The binder, a nanobody, covered a varied surface on 2-amino-4-hydroxy-6-hydroxymethyldihydropteridine diphosphokinase, a folate-pathway enzyme from Bacillota. That surface took in a helix face, an arginine-rich loop and a cleft floored by strands bearing acidic and aromatic side chains.

Target sequence: MNKVYLSLGSNLGDREENLKKAVYELSRWEGITLKKLSPIYETKPVGYLDQGMFLNIAAEVETDIEPYDFLKVINEIEKKLKRERIIRWGPRTIDIDILLYGNISLSSEILTIPHPRMWERAFVLIPLNDINPAIKKGDVYISDLIEKLPDKEGVTRYKKDWYKEV

Starting nanobody: QVQLQESGGGLVQPGGSLRLSCAASGLFISLFDLSWYRQAPGKERELVATTIGDGSITQYADSVKGRFTISRDNAKNTVSLQMNSLKPEDTAVYYCNLFRSTRLSNLEYWGQGTQVTVSS

Predicted structure:
Amino acid sequence: MNKVYLSLGSNLGDREENLKKAVYELSRWEGITLKKLSPIYETKPVGYLDQGMFLNIAAEVETDIEPYDFLKVINEIEKKLKRERIIRWGPRTIDIDILLYGNISLSSEILTIPHPRMWERAFVLIPLNDINPAIKKGDVYISDLIEKLPDKEGVTRYKKDWYKEV
Amino acid sequence: QVQLQESGGGLVQPGGSLRLSCAASGLFISLFDLSWYRQAPGKERELVATTIGDGSITQYADSVKGRFTISRDNAKNTVSLQMNSLKPEDTAVYYCNLFRSTRLSNLEYWGQGTQVTVSS
Repeated sequence: MNKVYLSLGSNLGDREENLKKAVYELSRWEGITLKKLSPIYETKPVGYLDQGMFLNIAAEVETDIEPYDFLKVINEIEKKLKRERIIRWGPRTIDIDILLYGNISLSSEILTIPHPRMWERAFVLIPLNDINPAIKKGDVYISDLIEKLPDKEGVTRYKKDWYKEV
Repeated sequence: QVQLQESGGGLVQPGGSLRLSCAASGLFISLFDLSWYRQAPGKERELVATTIGDGSITQYADSVKGRFTISRDNAKNTVSLQMNSLKPEDTAVYYCNLFRSTRLSNLEYWGQGTQVTVSS
């Protein structure tokens, strides 16, 4: 079993409901066990093509699913929830990114672990720090990285205790 | 390494048909939105057709609706464009495009293009 860290985000429709559905689909997937969820954060757009305020979370799951097959799983979940996306660059119902997969390092055209941009985004690191503050880039704790990020001011707590199992 | 290779272009009379194919290697097309673009001489590249996810969302330029059909075959790792009732104004270099974007990732790949010429 490997601990896998994910970043999830939504800026289209009922953003909180989209996150709940994505977490539900992950939690029910055979071979995936949901372990931890961060609070929901509301985050200002950063970078290219962001159009509105996101809701963002971090999640920890456990799985034996191999990294490339796991990428296919999250793509299936994204597609299931993205059926209403109408334009290529438009708002996104749900985005799911793999941040870390156990202790592996992997680099390919379609999947890089640790995710190369995770260390540079407050909307990733702030929720991630809530669920595992022991994570480091090299010898640097992510709490120390967050202190230096210029985009940390655009990340605000939106909701705690937002997800209930059925 | 990722490679996209278009094929199926050529010279055709007005009213004819062509089927373009784009074969991908080094990636799984199932992870991408798939599109065809075209660029006529002296014009900017324009979107022709796109298919998102499992194909449940498919969009076409108004100028090709009802005549062109985009399709994907994930098992063969190919995307195709069936072009019927071709017109001289469809003359262009056609490019396949693979695109996947999340808040953290932006992956885009282009083919080298295949020429379609509709000669009256």

Residues are numbered sequentially along each chain, not by an antibody scheme. Every structure and outcome here was computed, and none was measured.

At the start, the binder's CDR1 lay against the target helix from Leu71 to Lys79, while its framework, CDR2 and CDR3 met the loop from Arg85 to Trp89. CDR3 also reached into the cleft, toward the target's Phe54, Asp95, Asp97 and Phe123. Each design was made from, and compared with, the baseline, meaning the best design up to that point.

## Design 1: R103Y

R103Y, in CDR3, was predicted to be deleterious. The binder's Arg103 had hydrogen-bonded to the target's Thr43, Lys44, Asn56 and Asp95 while lying against Phe54 and Phe123. With tyrosine, the binder could not be placed reliably. A broad, rigid ring may fit this pocket less readily than an aliphatic chain.

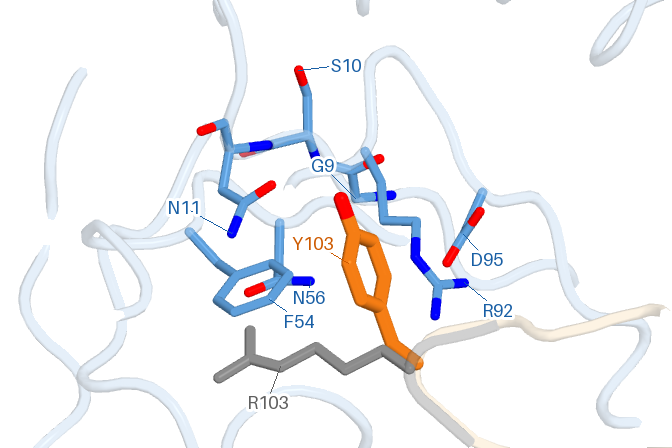
R103Y near the target's Phe54, Asn56 and Asp95, with the old side chain gray, the new one orange and target residues blue. These views use one predicted model apiece and draw its polar contacts as dashes; the discussion ignores those that don't recur across predictions.

## Design 2: F28L, D33F, R103G

Combining F28L and D33F in CDR1 with R103G gave a far poorer predicted binder. Phe28 had rested on the target's Lys72 and Ile110, Asp33 had formed a salt bridge with its Arg85, and Arg103 had occupied the cleft. Glycine would leave that pocket empty, but no trustworthy pose emerged, and the loss could not be assigned to one edit.

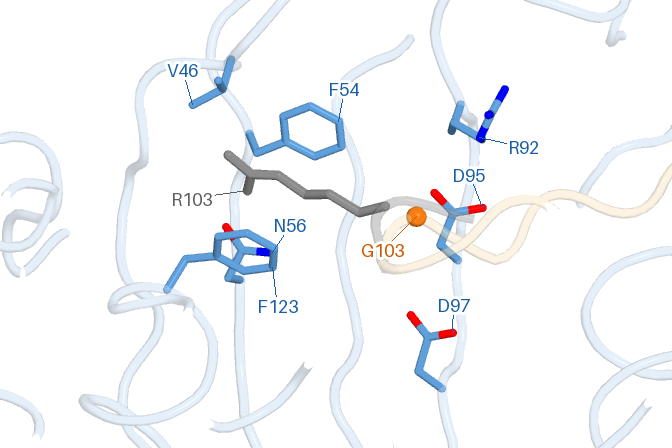
R103G with the target's Phe54, Asn56, Asp95 and Phe123.

## Design 3: N97V

The prediction for N97V, at the base of CDR3, was deleterious. Asparagine had hydrogen-bonded to the target's Arg88, which a valine side chain cannot do, and the binder's Phe99 also lost contact with Trp89. New hydrogen bonds elsewhere did not compensate, suggesting that Asn97 helped secure the target loop.

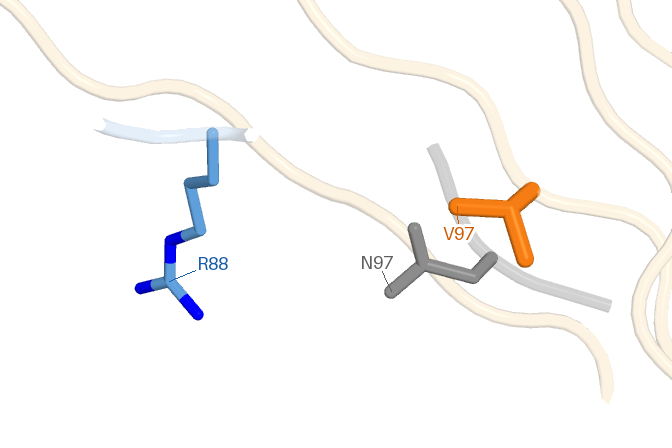
N97V beside the target's Arg88.

## Design 4: I57E

I57E, in CDR2, was predicted to be neutral and was not kept. Isoleucine had only skimmed the target from Lys82 to Arg85, and glutamate just grazed Arg83. Despite the basic neighbors, the new acid formed no salt bridge.

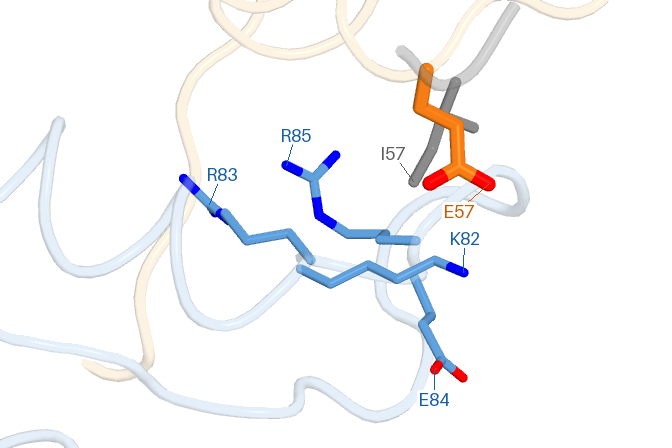
I57E alongside the target's Lys82, Arg83, Glu84 and Arg85.

## Design 5: S101R

S101R, in CDR3, produced a better predicted binder and became the baseline. Serine had hardly reached the target, whereas arginine lay against its Leu49, Trp89 and Arg92 and hydrogen-bonded to the Trp89 backbone. The added contact apparently outweighed the cost of placing a positive charge near Arg92.

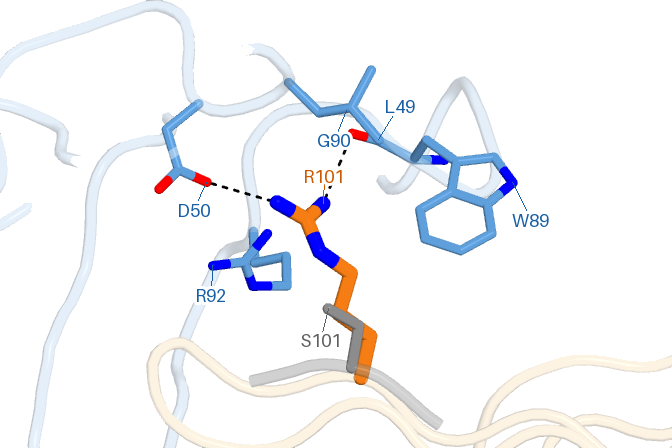
S101R among the target's Leu49, Trp89, Gly90 and Arg92.

## Design 6: F99L, R100K, N106R

Together, the CDR3 edits F99L, R100K and N106R were neutral in the prediction, so the baseline stood. Leu99 still met the target's Arg88 and Trp89, Lys100 preserved the salt bridge to Glu78, and Arg106 leaned on Trp89 as asparagine had. Each replacement seemed able to do its predecessor's job.

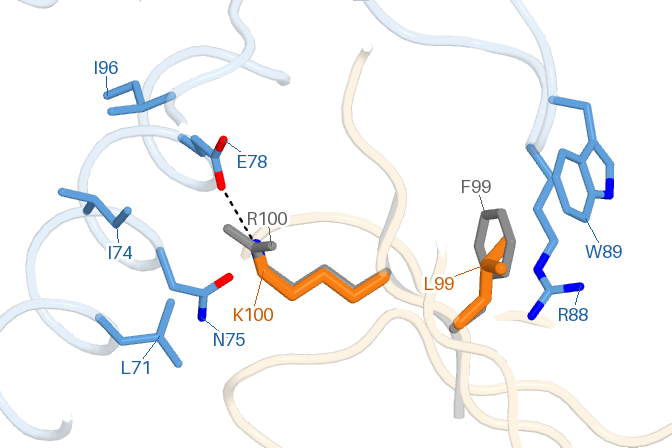
F99L and R100K with the target's Glu78, Arg88 and Trp89.

## Design 7: R103E, S105N, L107V

R103E, S105N and L107V, all in CDR3, made a poorer predicted binder. Glu103 kept most of arginine's partners but lost the hydrogen bonds to the target's Thr43 and Lys44. Asn105 bonded to Asp97 as well as His115, and Val107 gave up a faint contact with Glu109 and Ile110. An extra acid near the target's aspartates was a plausible liability, though it was not tested alone.

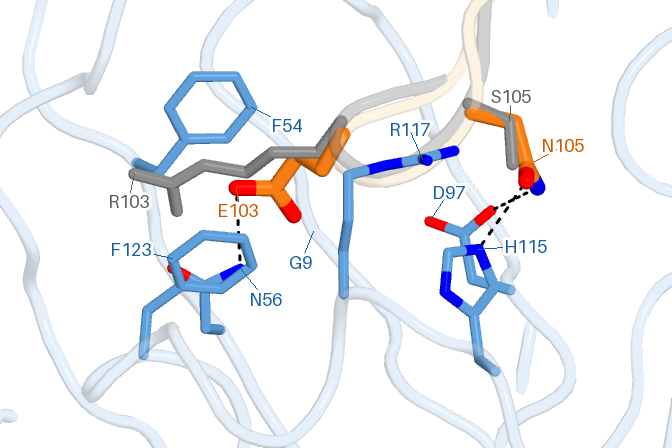
R103E and S105N near the target's Phe54, Asn56, Asp97 and His115.

## Design 8: F32N, L104Q, S105D

F32N in CDR1, with L104Q and S105D in CDR3, was predicted to be strongly deleterious. In the baseline, Phe32 only brushed the target and Ser105 hydrogen-bonded to its His115, while Leu104 nestled against Asp97, His115, Phe123 and Val124. The edited binder had no dependable pose. Putting polar glutamine in leucine's largely hydrophobic site was a likely cause, but not an isolated one.

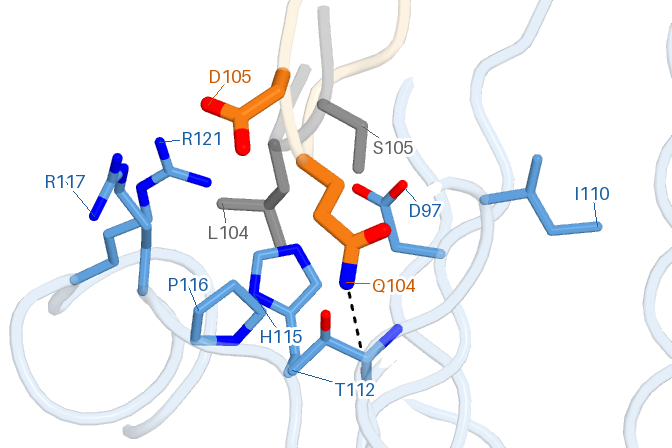
L104Q and S105D near the target's Asp97, His115 and Arg117.

## Design 9: N106R

On its own, N106R left predicted binding essentially unchanged and was not adopted. Both side chains rested on the target's Trp89, so the added length and charge found no new partner. A backbone hydrogen bond appeared between the binder's Ser30 and the target's Asn75, without evident benefit.

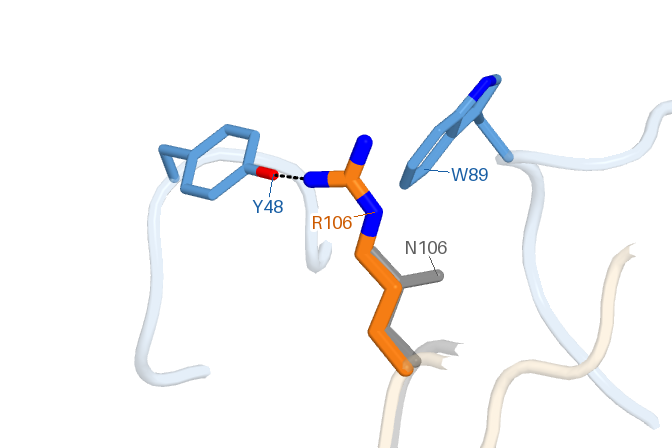
N106R beside the target's Tyr48 and Trp89.

## Design 10: T102N

A poorer predicted binder resulted from T102N in CDR3. Threonine had fitted against the target's Asp95 and Asp97, hydrogen-bonding to the latter. Asparagine kept that bond and added bonds to Glu78 and the Ile96 backbone, but the binder's Ser105 lost its link to His115. Threonine's compact, branched shape may have mattered more than extra polar contacts.

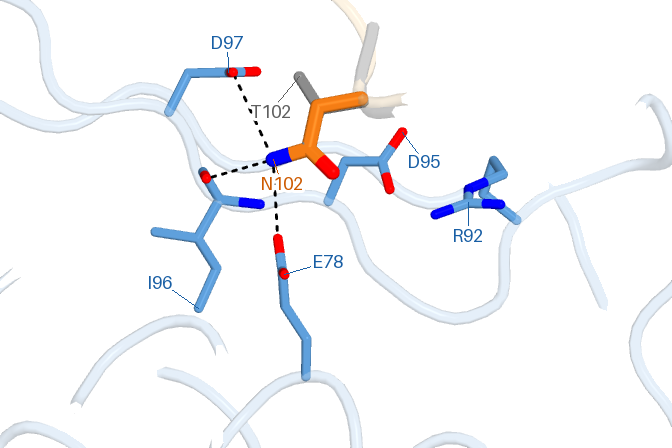
T102N with the target's Glu78, Asp95, Ile96 and Asp97.

## Design 11: D33N

D33N was predicted to be neutral, leaving the baseline in place. Asp33's initial salt bridge with the target's Arg85 was already absent from the baseline, and asparagine merely brushed Lys79. Removing the charge therefore appeared to cost little.

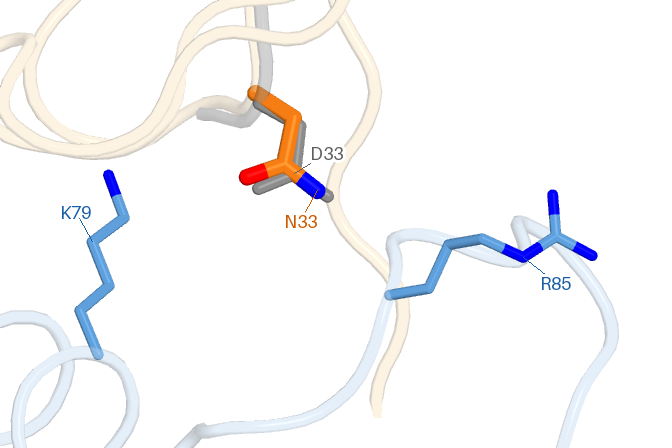
D33N near the target's Lys79 and Arg85.

## Design 12: S105Q

For S105Q, the prediction was again neutral, and the edit was dropped. The longer glutamine exchanged serine's hydrogen bond with the target's His115 for one with the Ile110 backbone, while the binder's Tyr109 lost its bond to the Glu109 backbone. The position seemed to accept different polar partners.

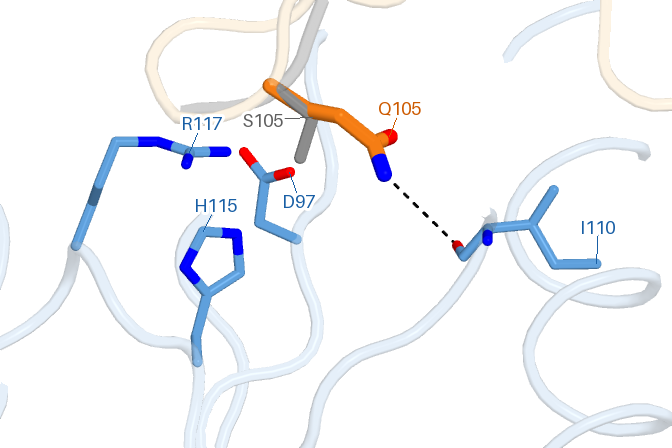
S105Q among the target's Asp97, Ile110, His115 and Arg117.

## Design 13: G53I

G53I, in CDR2, was deleterious in the prediction. Glycine had scarcely met the target's Lys79, whereas isoleucine pressed against both Asn75 and Lys79. The binder's Ser30 lost its backbone hydrogen bond to Lys79, and its Arg72 no longer sat near that lysine. The added bulk may have shifted the binder on the helix or strained a turn suited to glycine.

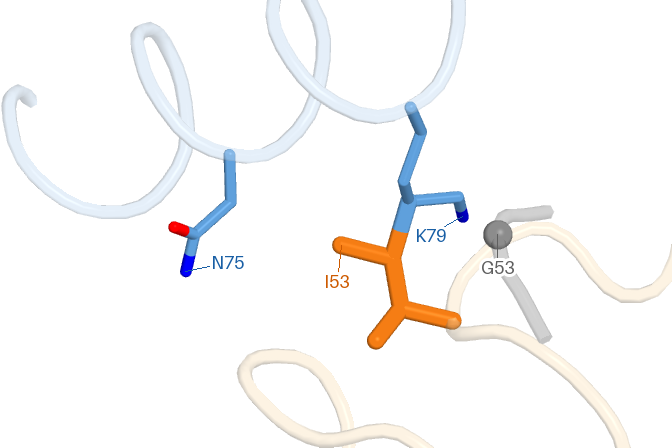
G53I by the target's Asn75 and Lys79, with the old binder laid onto the new pose.

## Design 14: R101S, R103H, S105N

The combination of R101S, R103H and S105N was a much poorer predicted binder. It removed the arginine lying against the target's Trp89, put a ring into the Phe54 pocket and altered the partner of His115. No credible pose was found. Reversing S101R probably contributed, and histidine may have fitted awkwardly, as tyrosine seemed to.

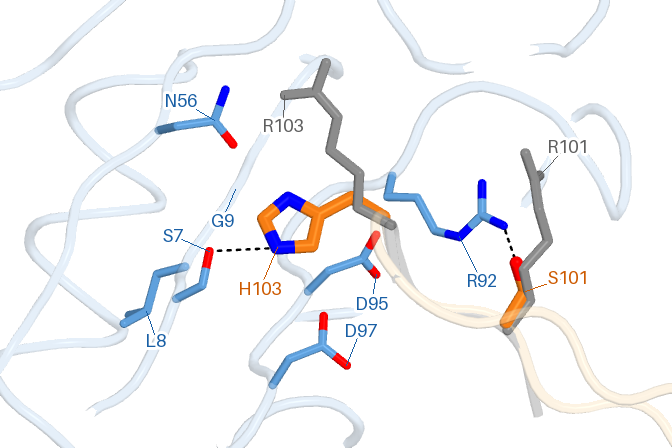
R103H and R101S near the target's Asn56, Arg92, Asp95 and Asp97.

## Design 15: L31I

L31I, in CDR1, was predicted to be beneficial and was carried forward. Isoleucine retained leucine's contacts with the target's Leu71, Lys72 and Asn75 and also reached Ile110, while the binder's Phe28 gained contact with Tyr68. Moving the branch point apparently improved the fit to this hydrophobic patch.

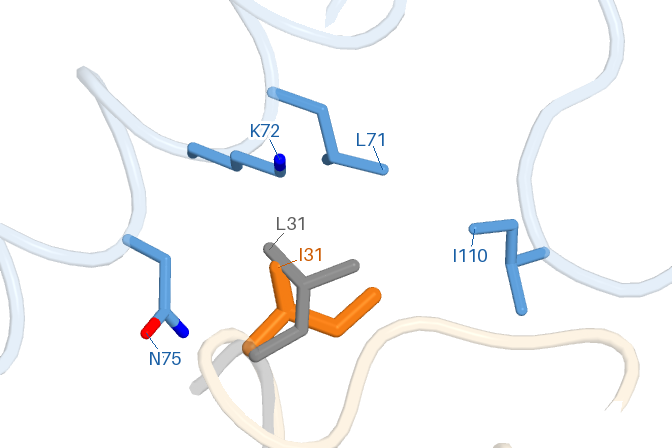
L31I against the target's Leu71, Lys72, Asn75 and Ile110.

## Design 16: R103L, N106L, Y109F

R103L, N106L and Y109F, all in CDR3, gave a better predicted binder, which became the baseline. Leu103 gave up arginine's side-chain hydrogen bonds but fitted against the target's Gly9, Phe54, Asp95 and Phe123, its backbone bonding to Asp95 and Asp97. Leu106 stayed on Trp89, and Phe109 traded hydrogen bonds with Glu109 for close contact with Glu109 and Ile110. The binder's Ile31 and Phe32 lost touch with Ile110.

No edit could be credited individually, but the pocket evidently did not require arginine's charge.

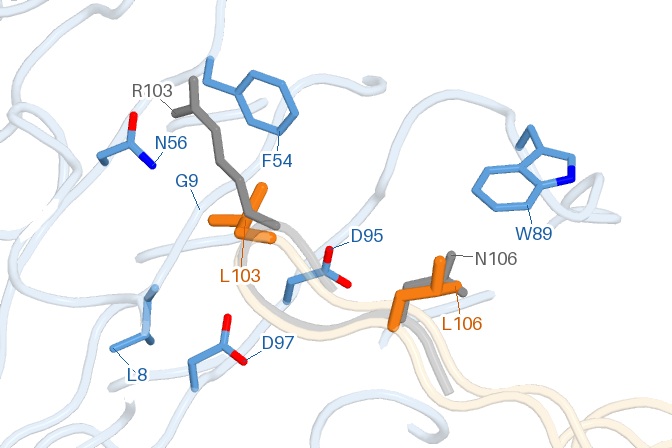
R103L and N106L with the target's Gly9, Phe54, Trp89, Asp95 and Asp97.

## Design 17: L34A, I52N, E108D

The set of L34A in CDR1, I52N in CDR2 and E108D in CDR3 was predicted to be beneficial and was kept. Position 34 had no consistent target contact before or after. Asn52 settled against the target's Ile86, which isoleucine had only grazed, and the binder's Gln59 hydrogen-bonded to the Ile86 backbone. The shorter Asp108 lost the salt bridge to Arg88. Closer seating around Ile86 may have helped, but the contacts did not single out a cause.

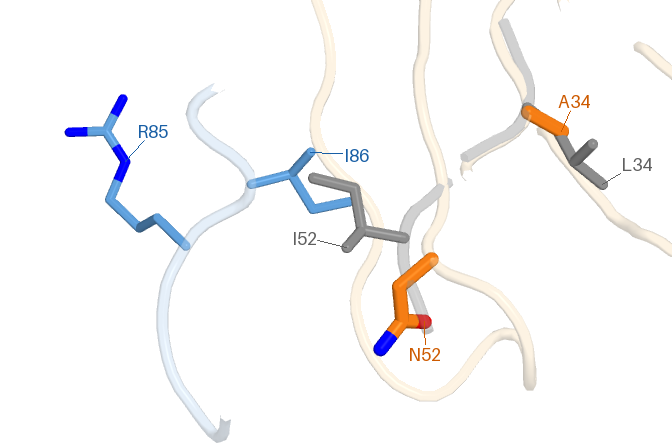
I52N and L34A with the target's Arg85 and Ile86.

## Design 18: S105D

S105D alone was neutral in the prediction and was not retained. Serine had hydrogen-bonded to the target's Asp97 and His115. Aspartate kept the His115 bond and gained a salt bridge to Arg117, perhaps offset by repulsion from Asp97. Although the baseline had since changed, this suggested that S105D was not the main problem in design 8.

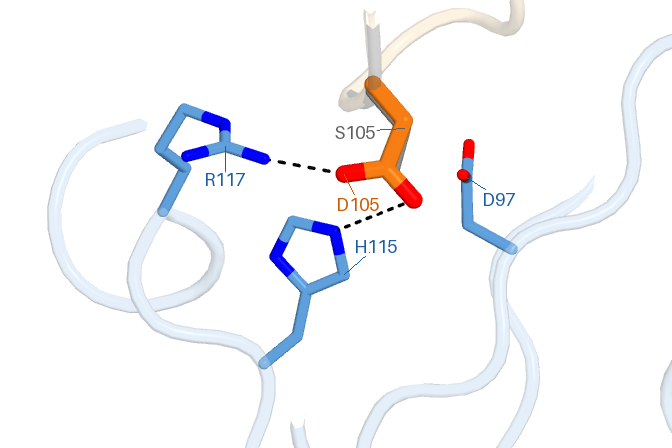
S105D among the target's Asp97, His115 and Arg117.

## The resulting nanobody

Design 17 was the best overall, a far better predicted binder than the start, with a confidently modelled interface. It carried L31I, L34A, I52N, S101R, R103L, N106L, E108D and Y109F.

Final sequence: QVQLQESGGGLVQPGGSLRLSCAASGLFISIFDASWYRQAPGKERELVATTNGDGSITQYADSVKGRFTISRDNAKNTVSLQMNSLKPEDTAVYYCNLFRRTLLSLLDFWGQGTQVTVSS

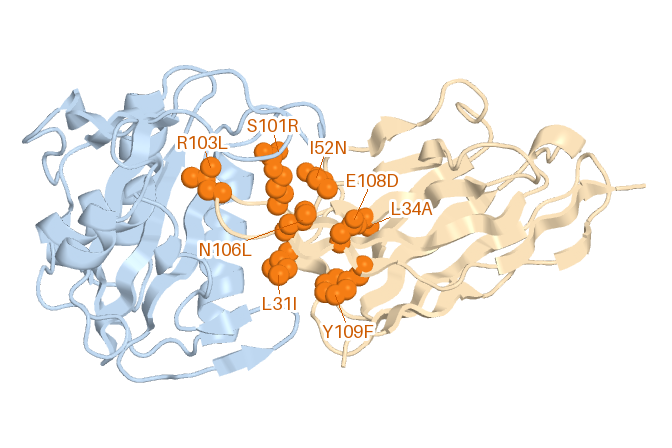
The final complex, with the target pale blue, the binder pale orange and side chains that differ from the start as orange spheres.

## What the target wants from a binder

The predictions favored a CDR3 that filled the cleft with compact side chains. Thr102 sat against the target's Asp95 and Asp97, Leu103 between Gly9, Phe54 and Phe123, and Leu104 by His115 and Val124, with the leucines' backbone supplying hydrogen bonds. Position 105 tolerated several polar residues.

At the target's loop, they favored a long Arg101 against Trp89 and a hydrogen-bond acceptor at binder position 97 for Arg88. A hydrophobic residue at 99 and a basic one at 100, paired with the target's Glu78, persisted alongside. On the helix and neighboring Ile110, the preferred design presented hydrophobic Phe28, Ile31 and Phe109, although only Ile31 was shown to help individually.

The predictions argued against tyrosine at 103, asparagine at 102, valine at 97 and bulk at 53. Glycine, histidine or glutamate at 103 and glutamine at 104 were also suspect, though seen only in combinations. Adding charge at 57, 105 or 106 brought no predicted gain, so fit appeared a better guide on this surface than additional charges or hydrogen bonds.